# Designing an antibody Fv against ribosomal protein bS6

The target was small ribosomal subunit protein bS6 from a Chloroflexota bacterium.

Target sequence: MRDYELLYIVHPQVDQEGLTAVIEEVKALIESTGGAVHKVEPWGLRRLAYPIQKVREGQYVLMQIGLDPQGVTEVKRGLKLKELIIRHLIVRMNE

Starting heavy chain (HC) and light chain (LC), each numbered sequentially: VH: EVQLVESGGGLVQPGGSLRLSCAASGFTLSDYPMTWVRQAPGKGLEWVSVIGPGGGTNYADSVKGRFTISRHNSKNTLFLQMNSLRAEDTAVYYCARHDVLQGMDVWGQGTTVTVSS VL: DIQMTQSPSSLSASVGDRVTITCRASQSVDLDLNWYQQKPGKAPKLLIFAARLLETGAPSRFSGSGSGTDFTLTISSLQPEDFATYYCQQTYDASDATFGQGTKLEIK

A model of the two together, with the target as the first chain:
């Protein structure tokens, strides 16, 4: 199991309860691959550098997670299927 | 205006050490994955290292164990500590910001490292 | 780990020509593919991101296409200022965001 940082952007119209639900869905997705979520840092609403799907803002969430290398592809696939997640980026932590 | 400025390059002997700096202005460095990319004379771009917003790091195999990426958030500055330098580390070193949406959208001007006897 | 292969390594073309450069990934990178332009002595400059989206301020004669493993950068009508080396880069694995080897574009 290796450590990763996951940064993702949630649709700006999602309210606080909805954001909590999206975060729990992402956590469940990660755990379904045998992974773990170590830390969740919601960053709040931020302006996008480029409009996506006609929105100019998004809610950024940073997670520190553990995944087996083969689980990364499965997590990216699951994230792409979530309508409310506009974009994501996964960076492997540590050597 | 958003800007990155590298410094700290120079001539160093094989086995030596050098520390590169990258000063960011116009944005908060710790809000983005920050990357070092190098380019040997007459060659293409080679990804070197990344530090994520949460402080996680990764390295290309060619530099792993010898290079350390770090940052100082209150100074808004990225660093690359390069140890055990080899002739093949000779390159222009760029720092770049990785936007989640746009890839590497901001680059510095580069700083030159020459490893030679 | 994801290898990016560009073709051709170099080409010569005349002002006004349509130019096509290709990039192949060793595995699918979905749409996480960027194109950069680099002029001699200068830092690379982002042209295309997400395989198909033009960076703000980039000339509209540049376009990108493709998904998965096969990608293309097209210059619809080559201009004198387009002499440069062009690089593709995958960011599907942002912790090893590899570049293609580059395509040098020269004027005849």
């Amino acid at each position: 199991m290796r450590d990763y940082e996951l940064l993702y952007i949630v649709h700006p119209q999602v309210d606080q309860e909805g954001l909590t639900a999206v975060i729990e869905e992402v956590k469940a997705l990660i755990e379904s691959t045998g992974g773990a979520v170590h830390k969740v840092e919601p960053w709040g609403l931020r302006r996008l550098a480029y409009p996506i799907q006609k929105v100019r803002e998004g809610q950024y969430v940073l997670m520190q997670i553990g995944l087996d290398p083969q689980g990364v592809t499965e997590v990216k696939r699951g994230l792409k299927l979530k309508e409310l997640i506009i974009r994501h980026l996964i960076v492997r932590m540590n050597e | 205006e958003v800007q990155l400025v590298e410094s700290g390059g120079g001539l160093v002997q094989p086995g030596g050490s050098l520390r590169l700096s990258c000063a960011a202005s116009g944005f908060t460095l710790s809000d983005y994955p920050m990357t070092w990319v190098r380019q040997a004379p007459g060659k293409g771009l080679e990804w070197v290292s990344v530090i994520g917003p949460g402080g996680g790091t990764n390295y290309a195999d060619s530099v792993k164990g010898r290079f350390t990426i770090s940052r100082h958030n209150s100074k808004n500055t990225l660093f690359l500590q390069m140890n055990s330098l080899r002739a093949e580390d000779t390159a222009v070193y760029y720092c770049a910001r990785h936007d989640v949406l746009q890839g590497m959208d901001v680059w510095g001007q580069g700083t030159t490292v020459t490893v030679s006897s | 780990d994801i290898q990016m292969t560009q073709s051709p390594s170099s080409l010569s073309a005349s002002v006004g020509d349509r130019v096509t450069i290709t990039c192949r990934a060793s595995q699918s990178v979905d749409l996480d593919l960027n194109w950069y332009q680099q002029k001699p002595g200068k830092a690379p400059k982002l042209l295309i991101f997400a395989a198909r989206l033009l960076e703000t301020g980039a000339p509209s004669r540049f376009s990108g296409s493709g998904s998965g493993t096969d990608f293309t950068l097209t210059i619809s009508s080559l201009q004198p200022e387009d002499f440069a080396t062009y690089y593709c880069q995958q960011t599907y694995d942002a912790s090893d965001a590899t570049f293609g080897q580059g395509t040098k574009l020269e004027i005849k």

Every structure and binding outcome described here was predicted by computation rather than measured.

## The light chain beside target Y50

The first candidate carried L53M in LC CDR2, where the leucine rested against target Y50. The mutation was predicted to leave affinity about the same, and the starting design remained the parent, the design from which the next candidate was made. Methionine made no lasting target contact, suggesting that the leucine's packing had contributed little.

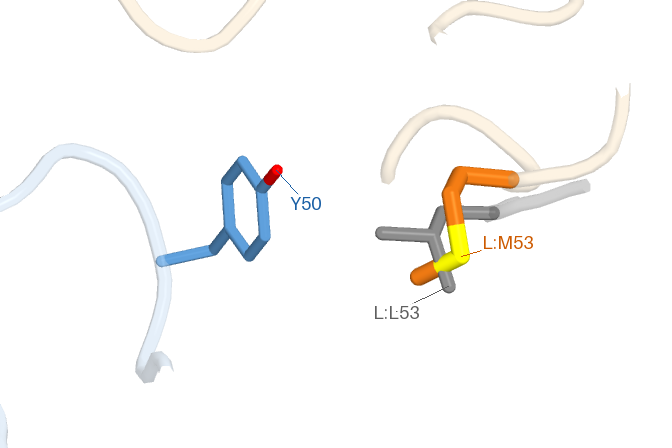
LC L53M beside target Y50, with the old side chain in gray, the new one in orange and the target in blue. These views use one predicted model apiece and draw its polar contacts as dashes; the description keeps to bonds found in a majority of the models.

LC F49L changed a framework phenylalanine that also lay against target Y50. If tested, this candidate was expected to fall far behind the parent. It could not be placed reliably on the target. Perhaps the tyrosine needed a broad aromatic partner that leucine could not supply.

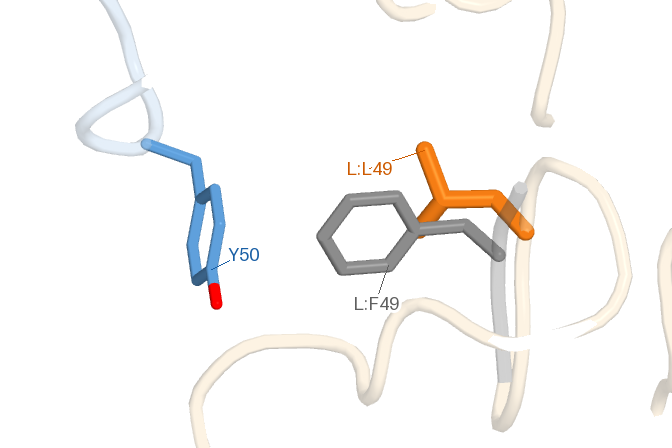
LC F49L, overlaid on the parent's pose, beside target Y50.

## HC CDR2 and the CDR3 loops on the target's sheet

HC L101I altered a CDR3 leucine nestled among target I9, L48, I52 and R87. It was a large predicted gain for binding, and this candidate became the parent. Isoleucine still touched target I9, L48 and R87, while neighboring HC V100 gained packing against target R87 and H88. Farther away, HC N58 formed a hydrogen bond to the backbone of target R92, and HC K64 no longer sat near that arginine's like charge. Branching closer to the backbone may have seated the loop better on this largely hydrophobic patch.

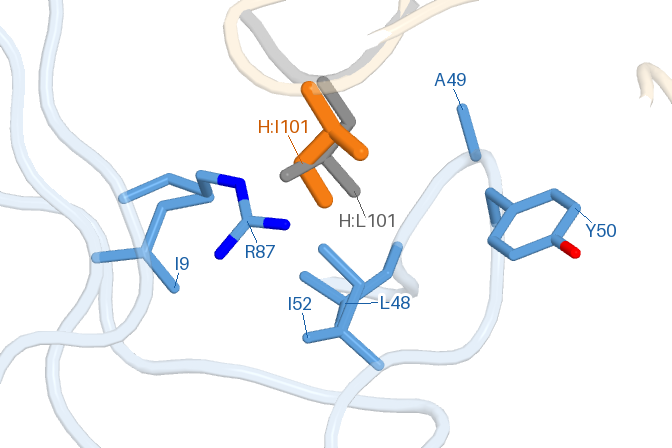
HC L101I among target I9, L48, A49, Y50, I52 and R87.

HC G56H replaced a CDR2 glycine whose backbone hydrogen-bonded to target E5. The mutation severely compromised predicted affinity, and no dependable model of the complex emerged. Glycine takes little room and allows backbone angles that other residues resist, and either property may have mattered in this turn.

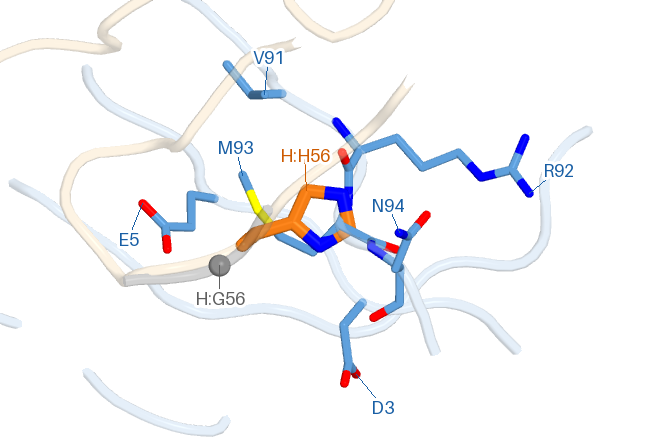
HC G56H, overlaid on the parent's pose, near target D3, E5 and V91 through N94.

The next candidate combined HC G52S, I101F and Q102L. In the parent, HC G52 only grazed target E5 and M93, HC I101 lay against target I9, L48 and R87, and HC Q102 leaned on target Y50. The combination was expected to come out behind the parent. The serine bonded to target E5 and touched V91, and the phenylalanine extended to target Y50 and I86, but the leucine scarcely reached the target. HC P33 lost its contact with target L89, and HC G55 and G56 lost their bonds to target E5. These losses may have outweighed the additions, although no single mutation could be blamed.

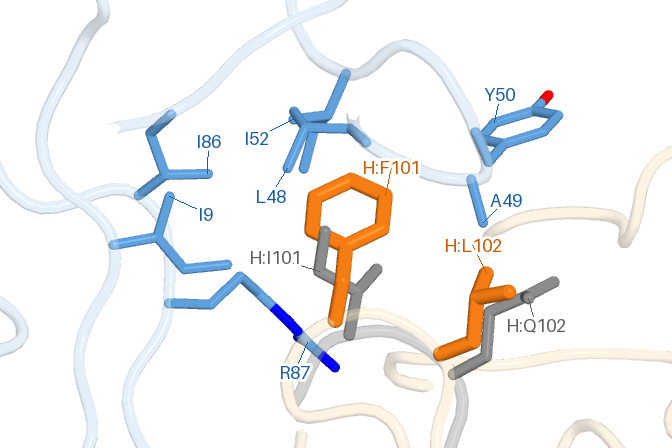
HC I101F and Q102L with target I9, L48, A49, Y50, I52, I86 and R87.

LC A94I enlarged a CDR3 alanine that touched target L89. It was a predicted loss for binding. Isoleucine reached both L89 and V91 on the target, but HC H98 lost its own contact with target L89. The larger side chain may have crowded a spot shared by the two chains.

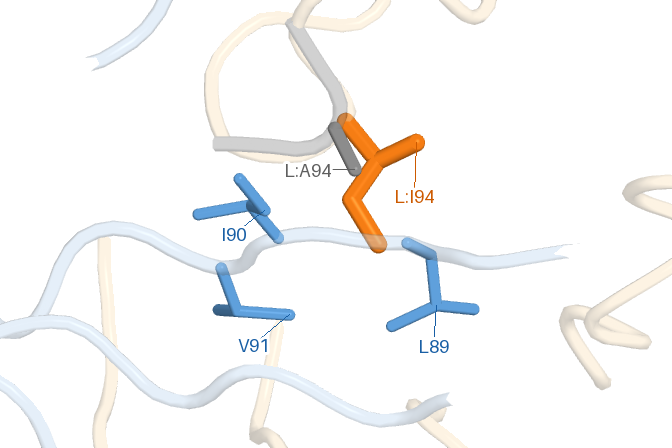
LC A94I beside target L89, I90 and V91.

## The heavy chain around target E5 and R87

HC G52S, G54S and N58T came together in CDR2. HC G52 had skimmed target E5 and M93, the backbone of HC G54 had bonded to target E5, and HC N58 had bonded to the backbone of target R92. The mutations boosted predicted affinity, and all three were carried forward.

Both serine side chains hydrogen-bonded to target E5, with HC S52 also touching target V91 and HC S54 bonding to target Q64. The threonine lay against target R92 and E95. The backbone of HC T57 switched partners from target N94 to M93, that of HC Y59 bonded to target E95, and HC G55 and G56 released target E5. Small hydroxyl donors suit a carboxylate, which plausibly helped, but the credit belonged to the set.

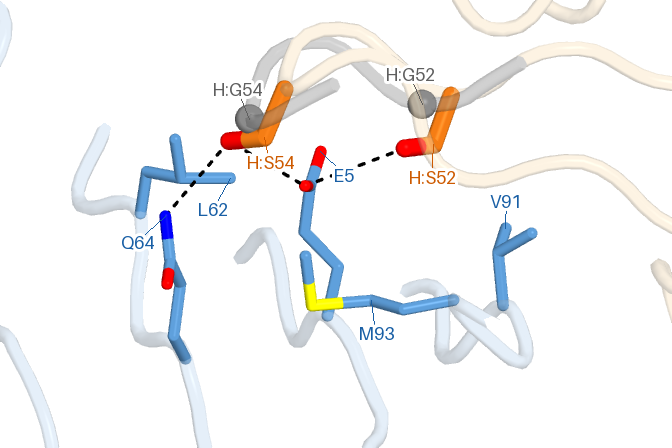
HC G52S and G54S with target E5, L62, Q64, V91 and M93.

HC P53I replaced the proline between the new serines, which sat against target E5 and W43. This candidate was expected to come out ahead of the parent, and it took the parent's place. Isoleucine kept those contacts, reached target L62 and made a backbone hydrogen bond to target E5. Packing also appeared between HC D31 and target W43, HC S54 and target M93, and HC V100 and target Y60. Proline has no backbone NH, so supplying one beside the glutamate was a likely source of the benefit.

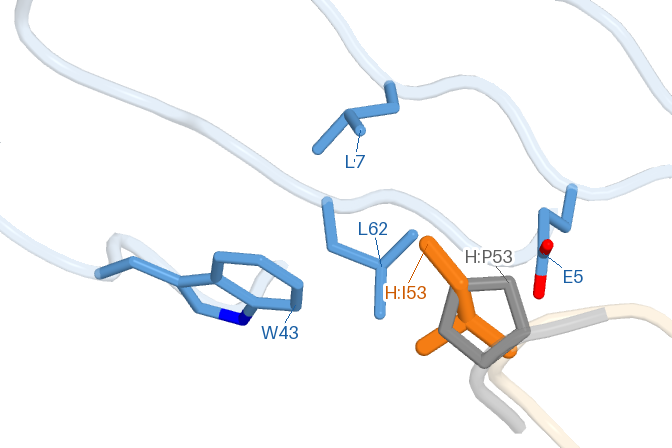
HC P53I with target E5, L7, W43 and L62.

Another candidate joined HC I53P with HC I101F and M104F. HC I53 had engaged target E5, W43 and L62, HC I101 had touched target I9, L48, I52 and R87, and HC M104 had made no consistent target contact. The set was a large predicted loss for binding. Proline gave up the backbone bond to target E5 and the contact with L62, HC F101 held only target R87, and HC F104 stayed clear of the target. A salt bridge appeared between LC D32 and target R87. Poorer contact in both HC loops probably explained the result, though the mutations' shares could not be separated.

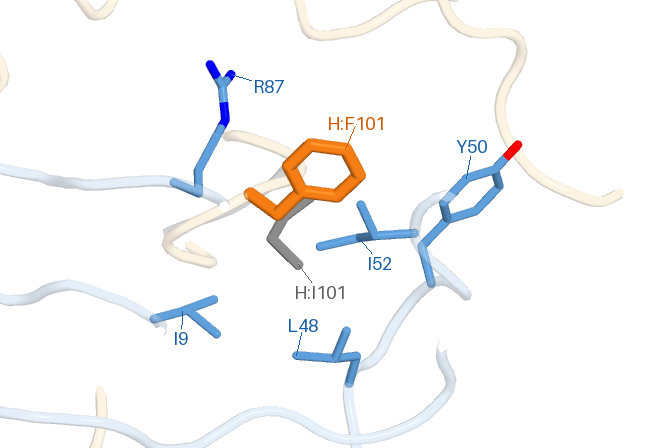
HC I101F with target I9, L48, Y50, I52 and R87.

## The CDR3 loops along the strand from target R87 to R92

LC S95G removed a CDR3 side chain that lay against target R92 and hydrogen-bonded to its backbone. The mutation compromised modelled affinity. Glycine only brushed target V91 and R92, and new contacts elsewhere, including a salt bridge from LC D32 to target K76, did not compensate. The serine hydroxyl probably helped fasten the loop to this strand.

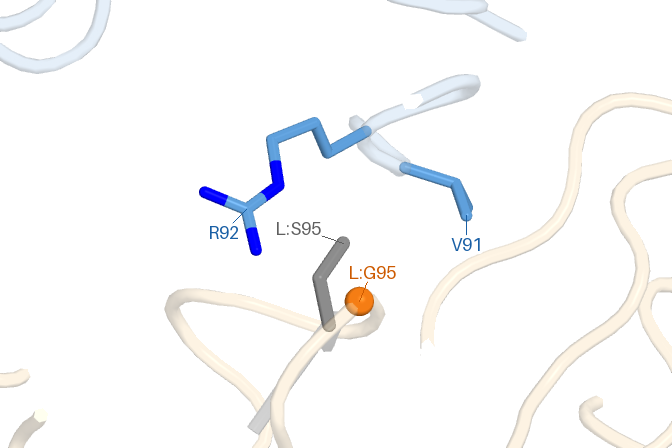
LC S95G beside target V91 and R92.

HC V100I lengthened a valine surrounded by target I9, Y60, R87, H88 and L89. If tested, it was expected to finish about level with the parent, which was kept. Isoleucine additionally reached target L7 and Y8, while HC I101 lost contact with target R87. The extra carbon seemed to redistribute the packing without improving it.

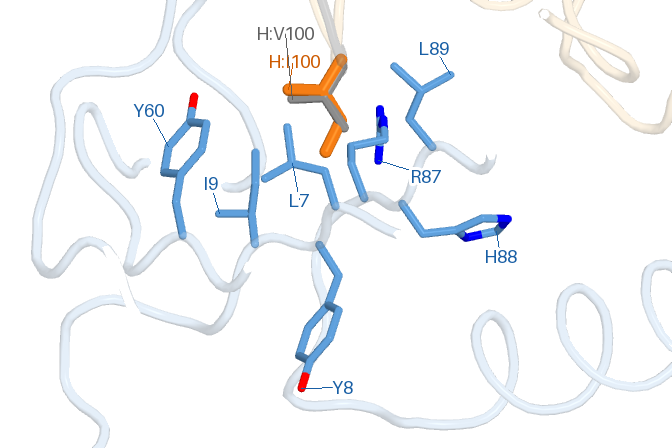
HC V100I among target L7, Y8, I9, Y60, R87, H88 and L89.

## The heavy chain over target E5 and L89

HC S54H replaced a serine that touched target M93 and bonded to target E5 through both backbone and side chain. It was predicted to be binding-neutral and was not retained. Histidine preserved these interactions, added hydrogen bonds to target E41 and Q64, and pressed against target L62 and Q64. The richer contacts did not explain the unchanged outcome, although the cost of stripping water from polar groups may have offset them.

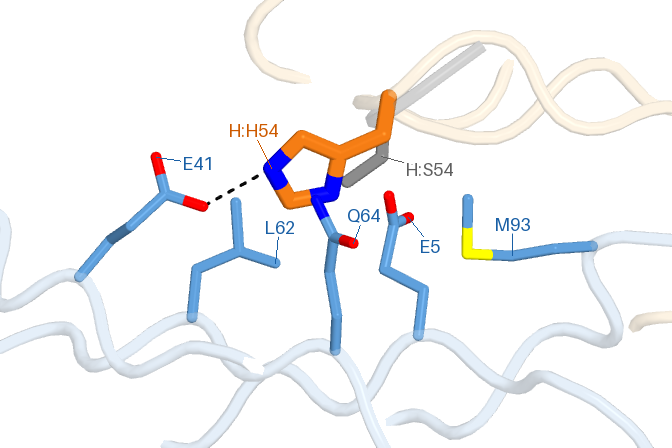
HC S54H with target E5, E41, L62, Q64 and M93.

HC H98M exchanged a CDR3 histidine that rested on target L89. The mutation spared predicted affinity, and the parent stayed the same. Methionine covered the same leucine, and HC T58 picked up contact with target N94. This position apparently supplied packing surface that did not depend on histidine's ring or polarity.

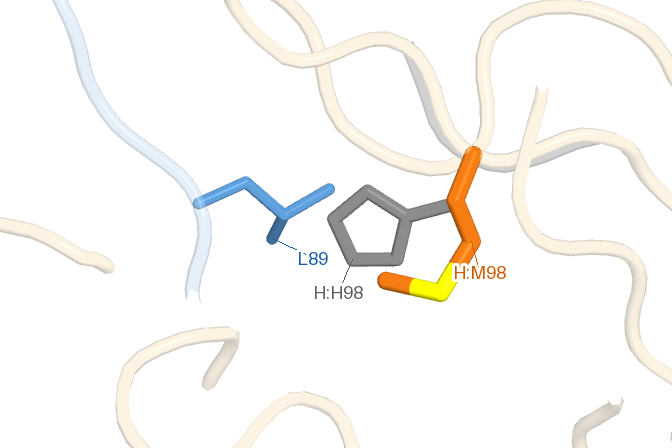
HC H98M beside target L89.

HC I53T changed the isoleucine that contacted target E5, W43 and L62 and bonded to that glutamate through its backbone. The candidate was expected to run about even with the parent and was not adopted. Threonine kept the backbone bond and the packing against target E5 and W43, and its hydroxyl also bonded to the glutamate. Contact with target L62 disappeared, as did those of HC D31 with target W43 and HC V100 with target Y60. The new bond may have balanced these losses, or the backbone NH may have mattered more than hydrophobic bulk.

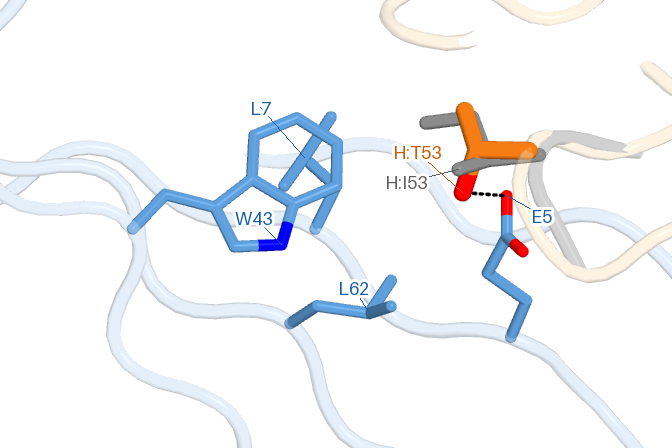
HC I53T with target E5, L7, W43 and L62.

## Loops around the rim of the interface

HC G56L and D99Y were combined with LC Y92V. HC G56 and D99 had made only glancing contact with target M93 and A49, respectively, while LC Y92 had lain against the target's helical K76 and bonded to it through the backbone. Together they were a large computed loss for binding. No reliable bound arrangement was found, so the cause remained uncertain. Replacing HC G56 was one suspect, given the earlier result with histidine.

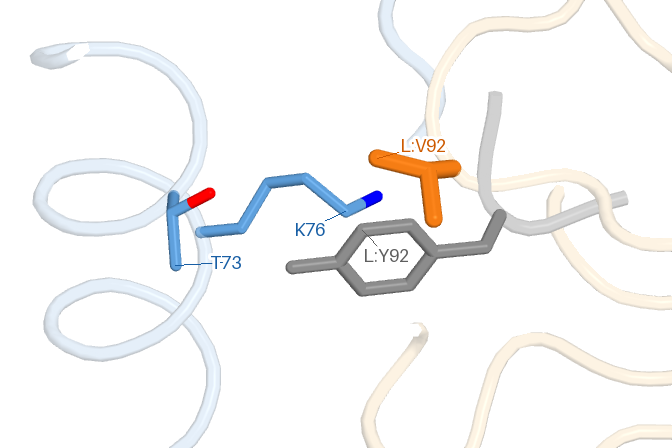
LC Y92V beside target T73 and K76.

HC P33K, G56P and T58L changed a CDR1 proline lying on target L89 and V91, the glycine near target M93, and the threonine against target R92 and E95. These mutations sharply compromised predicted affinity, and the Fv's position on the target was left unresolved. A charge on a hydrophobic patch or a proline in the glycine turn could have been responsible, but neither was examined alone.

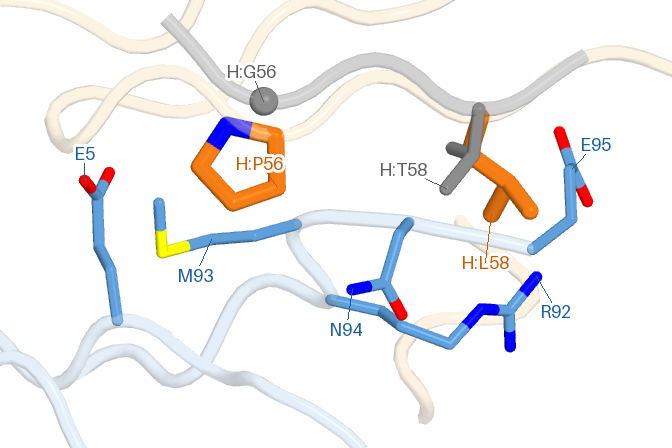
HC T58L and G56P, overlaid on the parent's pose, near target E5 and R92 through E95.

HC D31I and R97W were tried with LC S95F. HC D31 had formed a salt bridge with target R46 and touched target W43, HC R97 had just reached target A49, and LC S95 had bonded to the backbone of target R92. This candidate was expected to trail far behind the parent. It gave no trustworthy complex from which to read contacts. Trading polar partners for hydrophobic bulk was a plausible cause, with each mutation's role unknown.

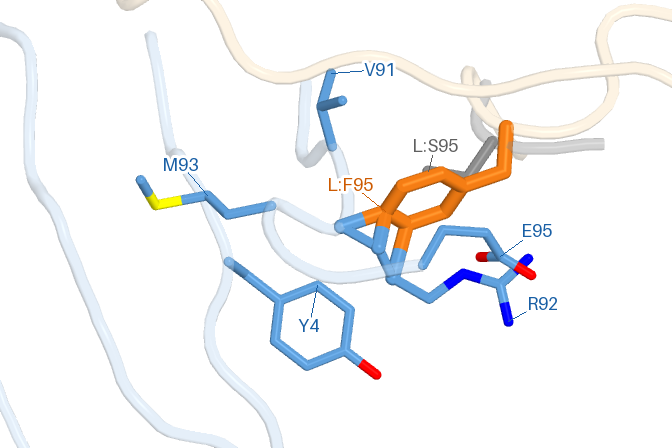
LC S95F with target Y4, V91, R92, M93 and E95.

## The interface as a whole

The best design carried HC G52S, P53I, G54S, N58T and L101I, with the LC unchanged. It was predicted to bind far better than the starting design, and its interface was modelled with confidence.

Final sequence: VH: EVQLVESGGGLVQPGGSLRLSCAASGFTLSDYPMTWVRQAPGKGLEWVSVISISGGTTYADSVKGRFTISRHNSKNTLFLQMNSLRAEDTAVYYCARHDVIQGMDVWGQGTTVTVSS VL: DIQMTQSPSSLSASVGDRVTITCRASQSVDLDLNWYQQKPGKAPKLLIFAARLLETGAPSRFSGSGSGTDFTLTISSLQPEDFATYYCQQTYDASDATFGQGTKLEIK

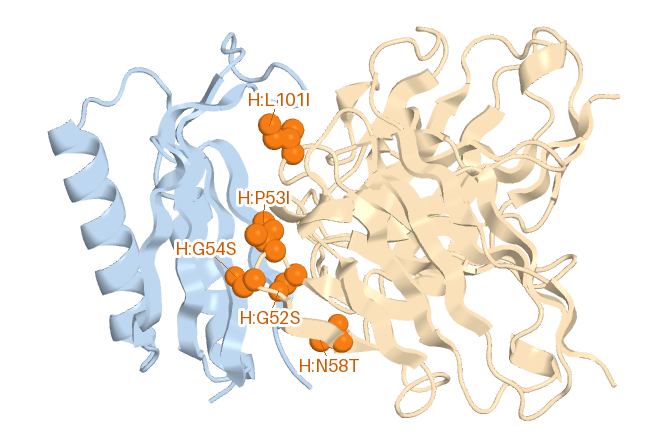
The final complex, with the target in pale blue, the binder in pale orange and side chains that differ from the start as orange spheres.

The predictions favored a binder that surrounded target E5 with hydrogen-bond donors from HC CDR2. Serines at HC 52 and 54 with threonine at HC 58 helped as a group, and histidine served about equally at HC 54. At HC 53, isoleucine or threonine offered both a backbone NH and contact with target W43.

On the hydrophobic surface around target I9, L48 and L89, the predictions favored compact, branched side chains: isoleucine at HC 101, and valine or isoleucine at HC 100. They also favored keeping phenylalanine at LC 49 against target Y50, a small alanine at LC 94, and serine at LC 95 for the backbone of target R92. HC 98 and LC 53 tolerated methionine. Salt bridges from HC D31 to target R46 and from LC D30 to target K80 persisted, although their value was never isolated.

The changes to avoid, by these predictions, were proline at HC 53, leucine at LC 49, added bulk at LC 94 and removal of the LC 95 hydroxyl. Every candidate that replaced HC G56 was predicted to bind far worse, though only histidine was tried alone. Phenylalanine at HC 101 also warranted caution, having appeared only in combinations that fell behind their parents.